The target is a DUF1922 domain-containing protein from an unclassified member of Candidatus Bathyarchaeota, and the binder is an antibody Fv made of a VH and a VL domain. Every structure and every outcome described here is computed, not measured at the bench. Residues are numbered sequentially along each chain as shown.

Target sequence: MYLVIICHNCGQFLLAKTGQKTRRCPYCETRLVLDKAKKVAHTKTAQEASSVIRALKRKNSVGSL

Starting design, VH and VL: VH: QVQLQESGGDLVKPGGSLRLSCAASGFTFSDYNMNWVRQAPGKGLEWLSSINYVGSHINYADSVKGRFTISRDNAKNSLYLQMNSLRAEDTAVYYCARIQIIYGTGTFIDYWGQGTLVTVSS VL: QSALTQPPSASGSPGQSVTISCTGTSSDVGRMKYLSWYQQHPGKAPKLMIYEVTKRPSGVPDRFSGSKSGNTASLTVSGLQAEDEADYFCSSLARKGTWVFGGGTKLTVL

Folding the sequences together gives this model.
Amino acid sequence: MYLVIICHNCGQFLLAKTGQKTRRCPYCETRLVLDKAKKVAHTKTAQEASSVIRALKRKNSVGSL
Amino acid sequence: QVQLQESGGDLVKPGGSLRLSCAASGFTFSDYNMNWVRQAPGKGLEWLSSINYVGSHINYADSVKGRFTISRDNAKNSLYLQMNSLRAEDTAVYYCARIQIIYGTGTFIDYWGQGTLVTVSS
Amino acid sequence: QSALTQPPSASGSPGQSVTISCTGTSSDVGRMKYLSWYQQHPGKAPKLMIYEVTKRPSGVPDRFSGSKSGNTASLTVSGLQAEDEADYFCSSLARKGTWVFGGGTKLTVL
């Protein structure tokens, strides 16, 4: 089981494995507590989680200000 | 349309306390992380503290840890800075600032308030 | 010292170009992916000019541009005008969920 979560510090989408307690964000290196992280999807496989991340990035990739 | 208005700046003596407020309007306040940043007269910008959109994650600069407390009330669209044990070097204009996050893209400060002056003097 | 280093001053004549540098001096700022530039006129709040190293928000003239090489980001102001005279600060999200500002650069239009 895999999670798609959001880093509360830099906003990047992350892949994490169910059952992990913490993860360092690979983009800004802040330490995330996974129980408290904003979760946007659960998937059976890492490939599915990666596909969800690509879709979310495509949806959100407009630099609107 | 996005507006941030700081208030509560005043003249206080060393060792005193002061509470700053920042009223937010023109956006959904509970969706945004927030910063406090200060600027001493004639000096640069100094980041002080950040708080995430629900108030569950807070960071402080070393210069203010243990003396300053950031908080937010999302029902009142308000950000706060409680400042205790004030020192002369805390004299500055204090800004609240909105942190924009574009999920999957990036994060940056996009709007600043007008600032409120805090003077710490005997 | 700040984890971001800027020259204290820069100058140019009207119509010329000037470049202001911002160098990461600590691993805490990583690769400076989240580097932003702010303009501040005397007595005013800072204004966002560039985010994510190269991007301009709506309403910022295209004569302001950002770039990066290695650990040094640059703000270039082309076609210099009198109103560009201001202080310029770089800023970045840093490791451990903190934010840093460069010391600022006073830009003078001669």

In its modelled pose, the starting design sits over a surface built from several separate stretches of the target: the loop His8 to Cys10, the strand residues Gly11 to Phe13, the turn around Cys28 and Glu29, and the C-terminal tail ending at Leu65. VH supplies much of the contact through CDR-H3. There Tyr103 packs against Ile6, Gly11 and Phe13 of the target, Gly104 pairs backbone to backbone with Gly11, and the backbone of Thr105 hydrogen-bonds to Gln12. Ile101 lies on Gly11, Ile102 on Gly63, Thr107 on Cys10 and Phe108 on Leu65. Elsewhere in VH, the side chain of Asn33 (CDR-H1) hydrogen-bonds to the backbone of His8, and His57 (CDR-H2) packs on the same residue. In VL, Tyr51 (framework) and Pro57 (CDR-L2) rest on Leu65, while in CDR-L3 Leu93 covers Cys10 and Cys28, and Arg95 forms a salt bridge with Glu29. Each trial below is compared with the working design, which is replaced only when a variant ranks higher.

Trial 1 makes one change, VL Ser58Phe in CDR-L2. It is predicted to be tolerated, ranking level with the working design, which stays as it is. Ser58 makes only marginal contact with Leu65 of the target, so there is little here to lose. The model does not place the variant reliably, and whether the new ring finds a partner remains open.

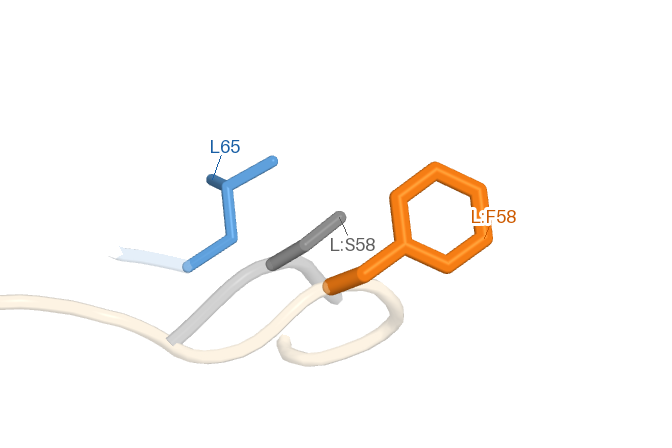
Close-up of VL Ser58Phe near target Leu65, with the old side chain in gray, the new one in orange and the target residue in blue. In every panel, a dashed line is a polar contact in that particular model; the text counts only contacts that most of the models share.

Trial 2 combines VH Phe108Ser + VL Leu93Phe. The pair is expected to hurt, and neither change is kept. Phe108 packs on Leu65 of the target, and Leu93 on Cys10 and Cys28. Serine is small and polar, so it probably covers Leu65 poorly, but the variant has no dependable pose and the two changes cannot be separated.

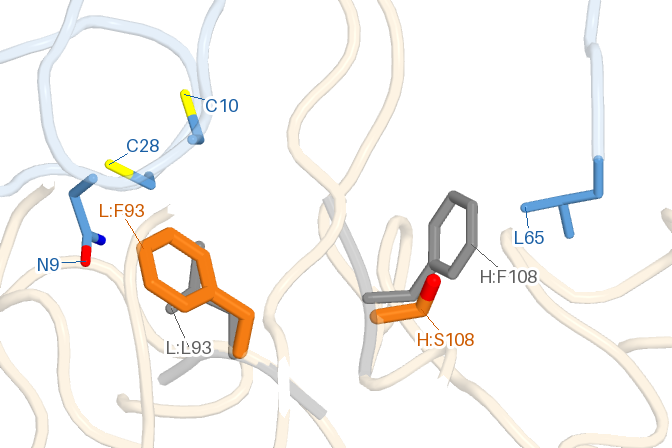
VL Leu93Phe and VH Phe108Ser, with the variant laid onto the earlier design's pose, near target Asn9, Cys10, Cys28 and Leu65.

Trial 3 pairs two VL changes, Tyr34Phe in CDR-L1 + Tyr51Gly in the framework. Together they are expected to enhance affinity, and both are carried forward. Tyr34 only grazes Cys10, Gln12 and Tyr27 of the target, whereas Phe34 packs on all three. Gly51 gives up most of the old contact with Leu65, but VL Lys55 now packs there, and VH His57 gains a hydrogen bond to His8. The less polar ring at position 34 may suit this patch better, though the gain belongs to the pair.

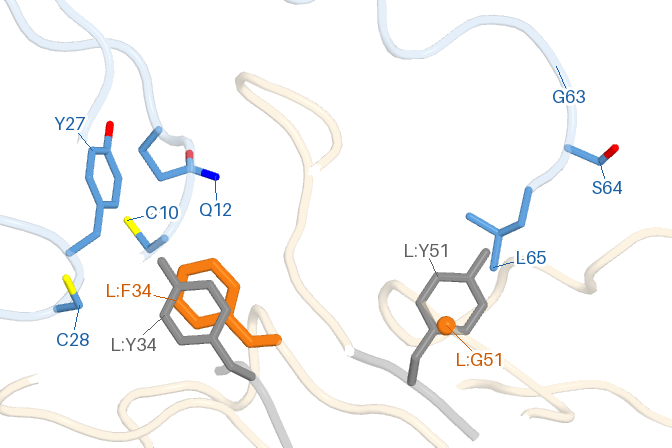
Close-up of VL Tyr34Phe and Tyr51Gly, with target Cys10, Gln12, Tyr27, Cys28, Gly63, Ser64 and Leu65 drawn.

Trial 4 tests VH Tyr103Val + Phe108Ile together with VL Pro57Phe + Leu93Asn. The combination is predicted to be damaging, and the working design stands. Tyr103 now packs on Ile6, Gly11 and Phe13 of the target and also hydrogen-bonds to Lys38; valine keeps some greasy surface but has neither ring nor hydroxyl. Asparagine at 93 also puts a polar group where leucine covers Asn9 and Cys10. Either loss could contribute, but the variant's pose is too uncertain to show which matters.

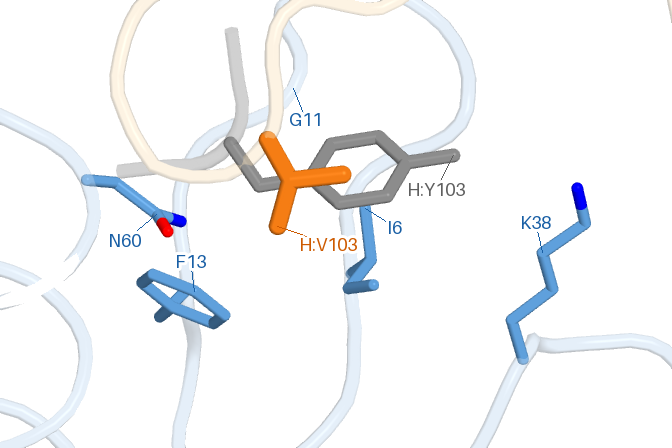
Close-up of VH Tyr103Val, with target Ile6, Gly11, Phe13, Lys38 and Asn60 drawn.

Trial 5 brings VH Tyr103Ile + VL Gly97Leu. This variant ranks lower than the working design and is dropped. Isoleucine, like valine, cannot replace the tyrosine's ring or its hydrogen bond to Lys38 of the target, which is a plausible reason for the loss. Gly97, in CDR-L3, lies lightly against Asn9, Cys28 and Thr30, and a bulky leucine there may also be at fault. No trustworthy pose is available to decide between them.

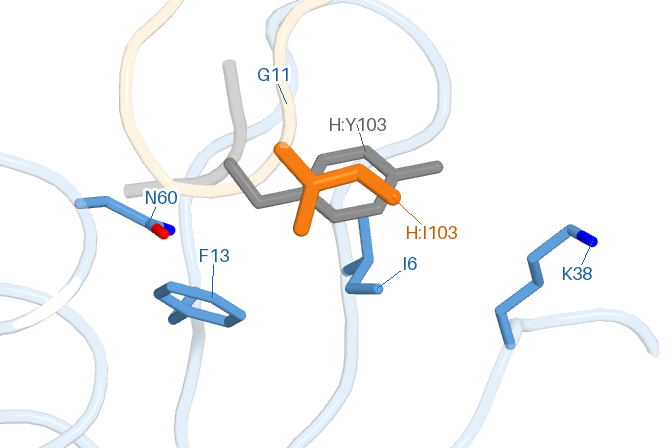
Close-up of VH Tyr103Ile, with target Ile6, Gly11, Phe13, Lys38 and Asn60 drawn.

Trial 6 joins VH Ile101Phe in CDR-H3 + VL Lys33Tyr in CDR-L1. The modelled interaction gets weaker, and the working design is unchanged. Ile101 packs on Gly11 of the target, while Lys33 lies along Gln12 and Tyr27. Phenylalanine is larger than isoleucine and may crowd the glycine, but that is only a guess, since the variant's contacts cannot be read with confidence.

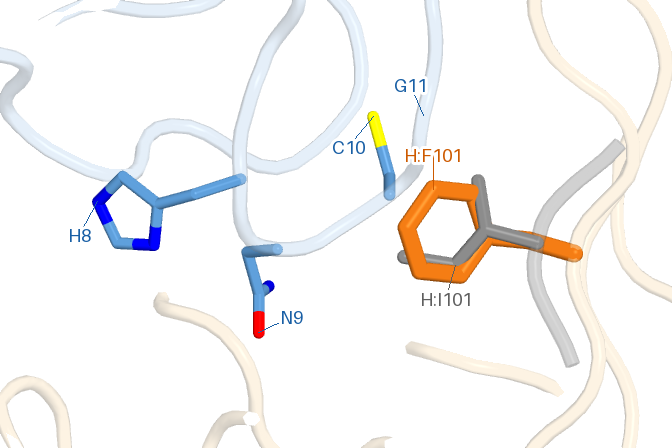
Close-up of VH Ile101Phe, with target His8, Asn9, Cys10 and Gly11 drawn.

Trial 7 makes two changes in CDR-H2 of VH, Val54Gly + His57Asp. The pair is predicted to be advantageous and becomes part of the working design. Position 54 has no steady contact before or after. Asp57 keeps both the packing and the hydrogen bond that His57 made with His8 of the target, and VH Asn52 and Tyr53 now pack on that histidine as well. Some CDR-H3 contacts thin out, including those of Ile101 and Tyr103 with Gly11, so the fuller grip on His8 is the likelier source of the gain.

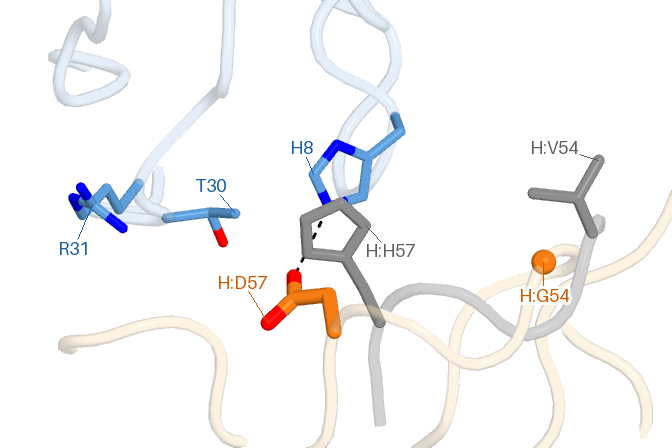
Close-up of VH His57Asp and Val54Gly, with target His8, Thr30 and Arg31 drawn.

Trial 8 is a single change, VH Gly104Ile in CDR-H3. It is expected to hurt badly, and the working design stays. Gly104 meets Gly11 of the target backbone to backbone, and a branched side chain probably does not fit so close a meeting. The model gives no secure pose for the variant, but with nothing else altered, the loss belongs to this change.

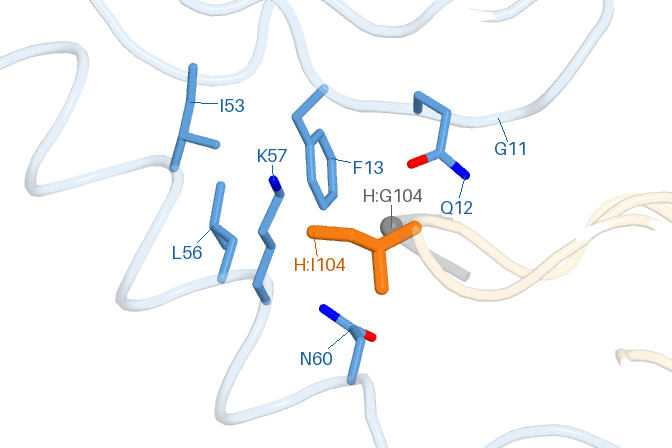
Close-up of VH Gly104Ile, with target Gly11, Gln12, Phe13, Ile53, Leu56, Lys57 and Asn60 drawn.

Trial 9 repeats that change alongside another, as VH Asp57Gly + Gly104Ile. The result is again a far lower rank, and neither is adopted. Glycine at 57 has no side chain with which to keep the hydrogen bond to His8 of the target, but isoleucine at 104 is already enough to account for a large loss. The trial therefore says little about position 57 by itself.

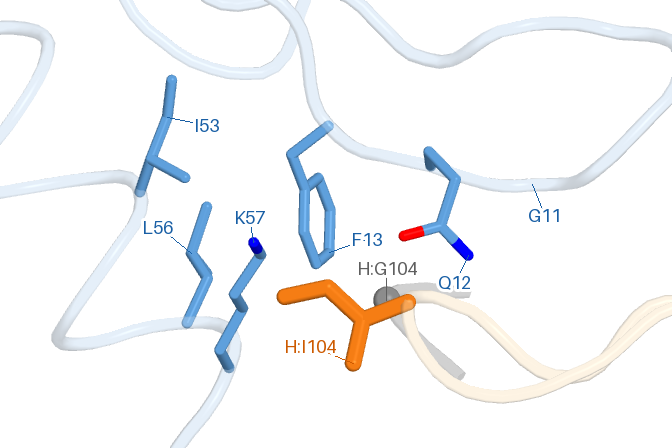
VH Gly104Ile, with the variant laid onto the earlier design's pose, near target Gly11, Gln12, Phe13, Ile53, Leu56 and Lys57.

Trial 10 changes one residue, VL Ala94Gly in CDR-L3. It is expected to help, and it joins the working design. Position 94 touches Cys28 of the target only lightly both before and after, so the contacts do not explain the improvement.

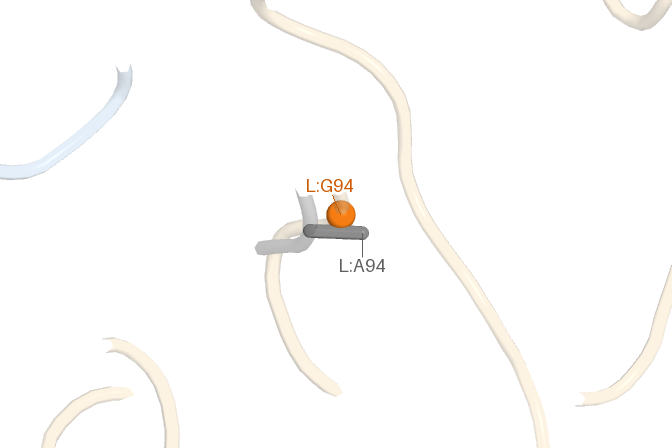
Close-up of VL Ala94Gly, where no target residue is close enough to be drawn.

Trial 11 gathers four changes, VH Tyr32His + VL Met32Leu + Ser58Arg + Lys96Ser. The set ranks higher than the working design and is carried forward whole. Neither position 32 has a steady target contact, and Arg58 brushes Leu65 much as Ser58 did. Ser96 keeps the backbone pairing with Cys28 of the target but loses what Lys96 had with Glu29. On paper the interface loses contacts, so the listed interactions do not account for the gain, and no single change can claim it.

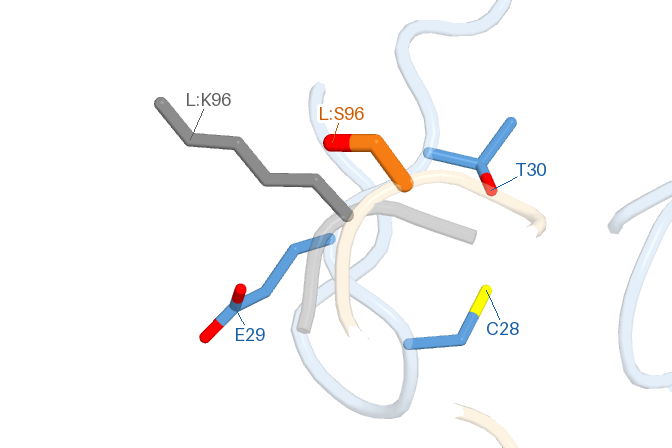
Close-up of VL Lys96Ser, with target Cys28, Glu29 and Thr30 drawn.

Trial 12 combines VH Tyr53Asn + VL Gly97Ala. It is expected to reduce affinity, and the working design is retained. Ala97 gains a backbone pairing with Cys28 of the target and packs on Thr30, yet Asn53 no longer holds His8, and VH Asn52 lets go of it too. Losing the aromatic ring over His8 probably outweighs the gains at 97, although the two were not tried apart.

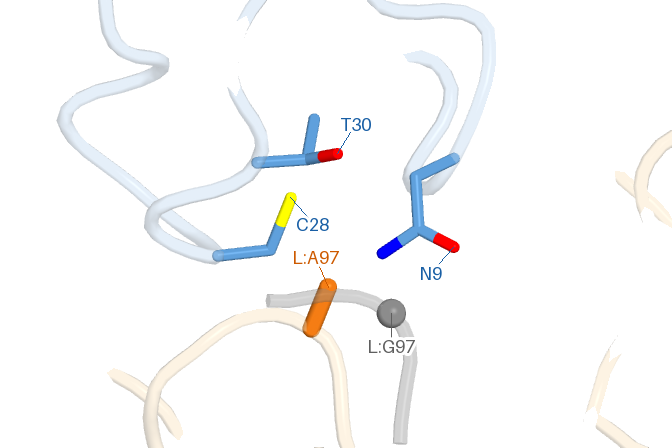
Close-up of VL Gly97Ala, with target Asn9, Cys28 and Thr30 drawn.

Trial 13 tries VH Asn52Thr + Tyr103Gly. The prediction is a large loss, and both changes are discarded. Thr52 still packs on His8 of the target. Gly103, by contrast, has no side chain to cover Ile6, Phe13 and Lys38 as the tyrosine does, and keeps only a backbone hydrogen bond to Asn60. That missing surface is the likeliest cause.

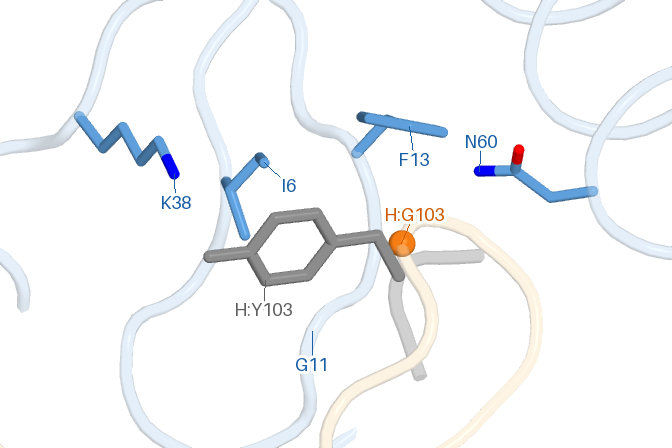
Close-up of VH Tyr103Gly, with target Ile6, Gly11, Phe13, Lys38 and Asn60 drawn.

Trial 14 puts VH Tyr103Phe with VL Arg31Leu. The modelled interaction becomes much weaker, and the working design is kept. Phe103 still packs on Ile6, Phe13 and Lys38 of the target. The clearer loss is in CDR-L1, where Arg31 forms a salt bridge with Glu29 and the uncharged leucine cannot. That probably matters most, though the missing tyrosine hydroxyl may add to it.

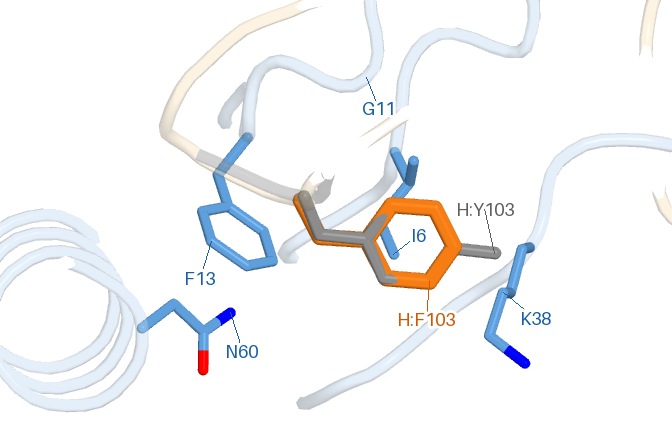
Close-up of VH Tyr103Phe, with target Ile6, Gly11, Phe13, Lys38 and Asn60 drawn.

Trial 15 consists of VH Asp57Ser + Tyr103Arg. It is predicted to be strongly damaging, so the working design does not move. Arg103 still reaches Ile6 and Phe13 but brings a positive charge close to the target's Lys38, which should be unfavorable. Ser57 also loses the hydrogen bond to His8, and the two effects cannot be told apart.

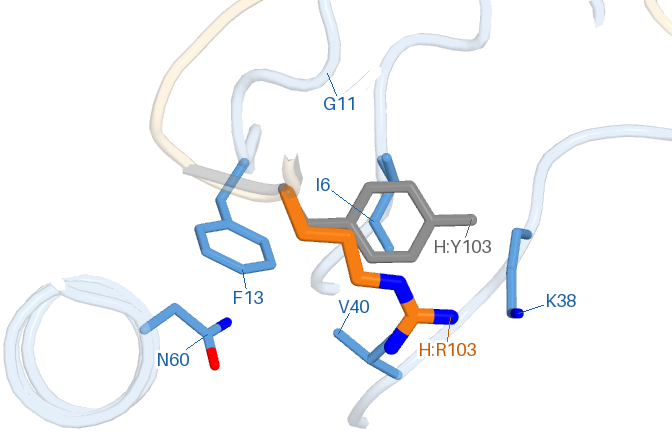
Close-up of VH Tyr103Arg, with target Ile6, Gly11, Phe13, Lys38, Val40 and Asn60 drawn.

Trial 16 sets VH Asp57Glu + Ile99Ser beside VL Lys33Asn + Ser96Lys, the last restoring the starting residue. The four together rank far lower and are rejected. Asp57 hydrogen-bonds to His8 of the target and Lys33 to Gln12, so altering either could be costly. With no reliable pose for the variant, the contacts cannot say which change does the harm.

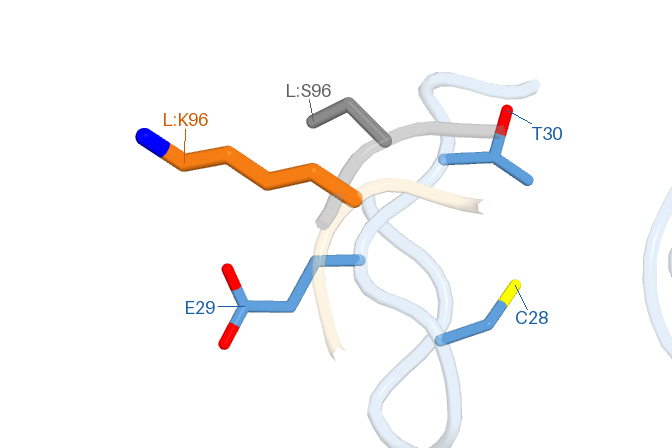
Close-up of VL Ser96Lys, with target Cys28, Glu29 and Thr30 drawn.

Trial 17 is one change, VL Gly30Val in CDR-L1. It makes no real difference to the predicted rank, and the working design keeps its glycine. Neither residue has a steady contact with the target, which fits the neutral outcome.

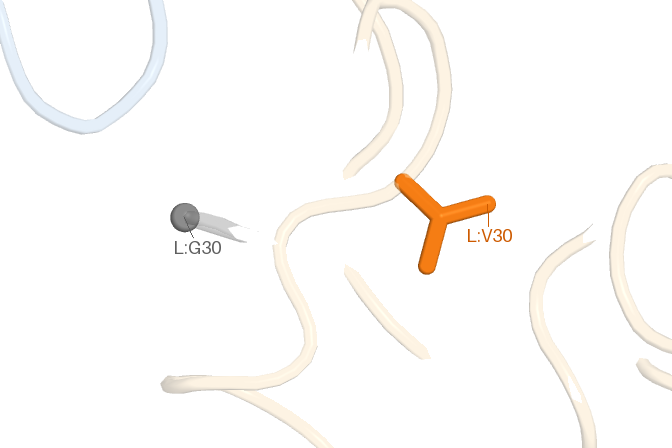
VL Gly30Val, with the old binder laid onto the new pose and no target residue close enough to be drawn.

Trial 18 combines VH Tyr53Glu + Ile101Leu with VL Leu93Phe + Arg95Thr. The set is expected to hurt severely, and none of it is kept. Leu101 and Phe93 actually pack on more of the target than the residues they replace, including Cys10. Against that, Glu53 loses His8, and Thr95 packs on Glu29 but cannot form the salt bridge that Arg95 makes. The lost charge pairing is a likely contributor, not a proven one.

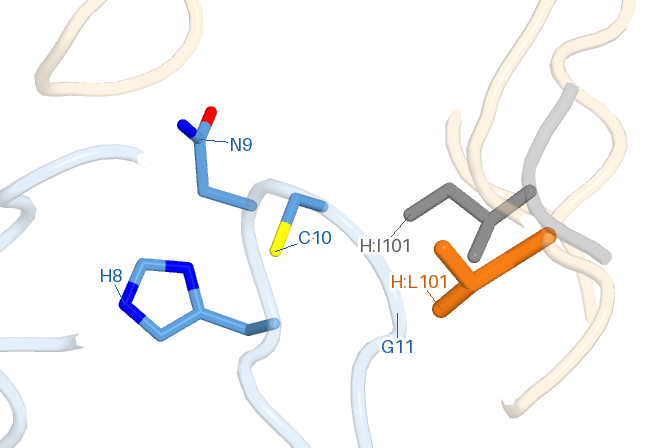
Close-up of VH Ile101Leu, with target His8, Asn9, Cys10 and Gly11 drawn.

The best design overall is the one reached in trial 11. It differs from the start by VH Tyr32His, Val54Gly and His57Asp, and by VL Met32Leu, Tyr34Phe, Tyr51Gly, Ser58Arg, Ala94Gly and Lys96Ser. It is predicted to rank far above the starting design.

Final design, VH and VL: VH: QVQLQESGGDLVKPGGSLRLSCAASGFTFSDHNMNWVRQAPGKGLEWLSSINYGGSDINYADSVKGRFTISRDNAKNSLYLQMNSLRAEDTAVYYCARIQIIYGTGTFIDYWGQGTLVTVSS VL: QSALTQPPSASGSPGQSVTISCTGTSSDVGRLKFLSWYQQHPGKAPKLMIGEVTKRPRGVPDRFSGSKSGNTASLTVSGLQAEDEADYFCSSLGRSGTWVFGGGTKLTVL

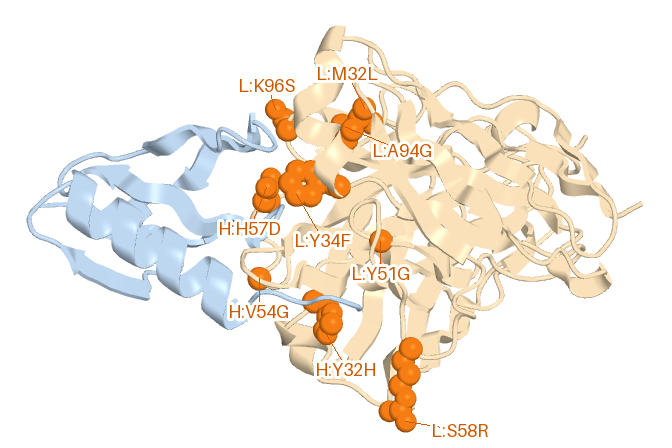
The whole final complex, with the target in pale blue, the binder in pale orange and the side chains that differ from the start as orange spheres.

For this target, the predictions favor a binder that keeps CDR-H3 close to the strand at Gly11. The firmest lesson is VH Gly104, where isoleucine alone brings a large predicted loss; a bulky residue is best avoided there. Next to it, Tyr103 offers an aromatic ring to Ile6 and Phe13 beside Lys38. Valine, isoleucine, glycine, phenylalanine and arginine all rank lower, though always with a second change, so keeping tyrosine is the cautious choice and adding positive charge near Lys38 looks unwise.

His8 of the target seems to want polar and aromatic partners in VH: Asn33, Tyr53 and an aspartate at 57. The replacements tried at 53 and 57 after aspartate came in all fall in rank, but never in isolation. Glu29 calls for positive charge from VL, supplied by Arg31 and Arg95, and both trials that remove one of these arginines rank far lower. Lys96 is not needed for this, since serine is accepted there within a favorable set.

Around Cys10 and Tyr27, VL Phe34 and Leu93 provide nonpolar cover, and Lys33 adds a hydrogen bond to Gln12. At the tail, VH Phe108 and VL Lys55 and Pro57 hold Leu65; serine or isoleucine at 108 appears only in weaker combinations. VL positions 30 and 58 look permissive, and glycine at 94 is favored for reasons the contacts do not reveal.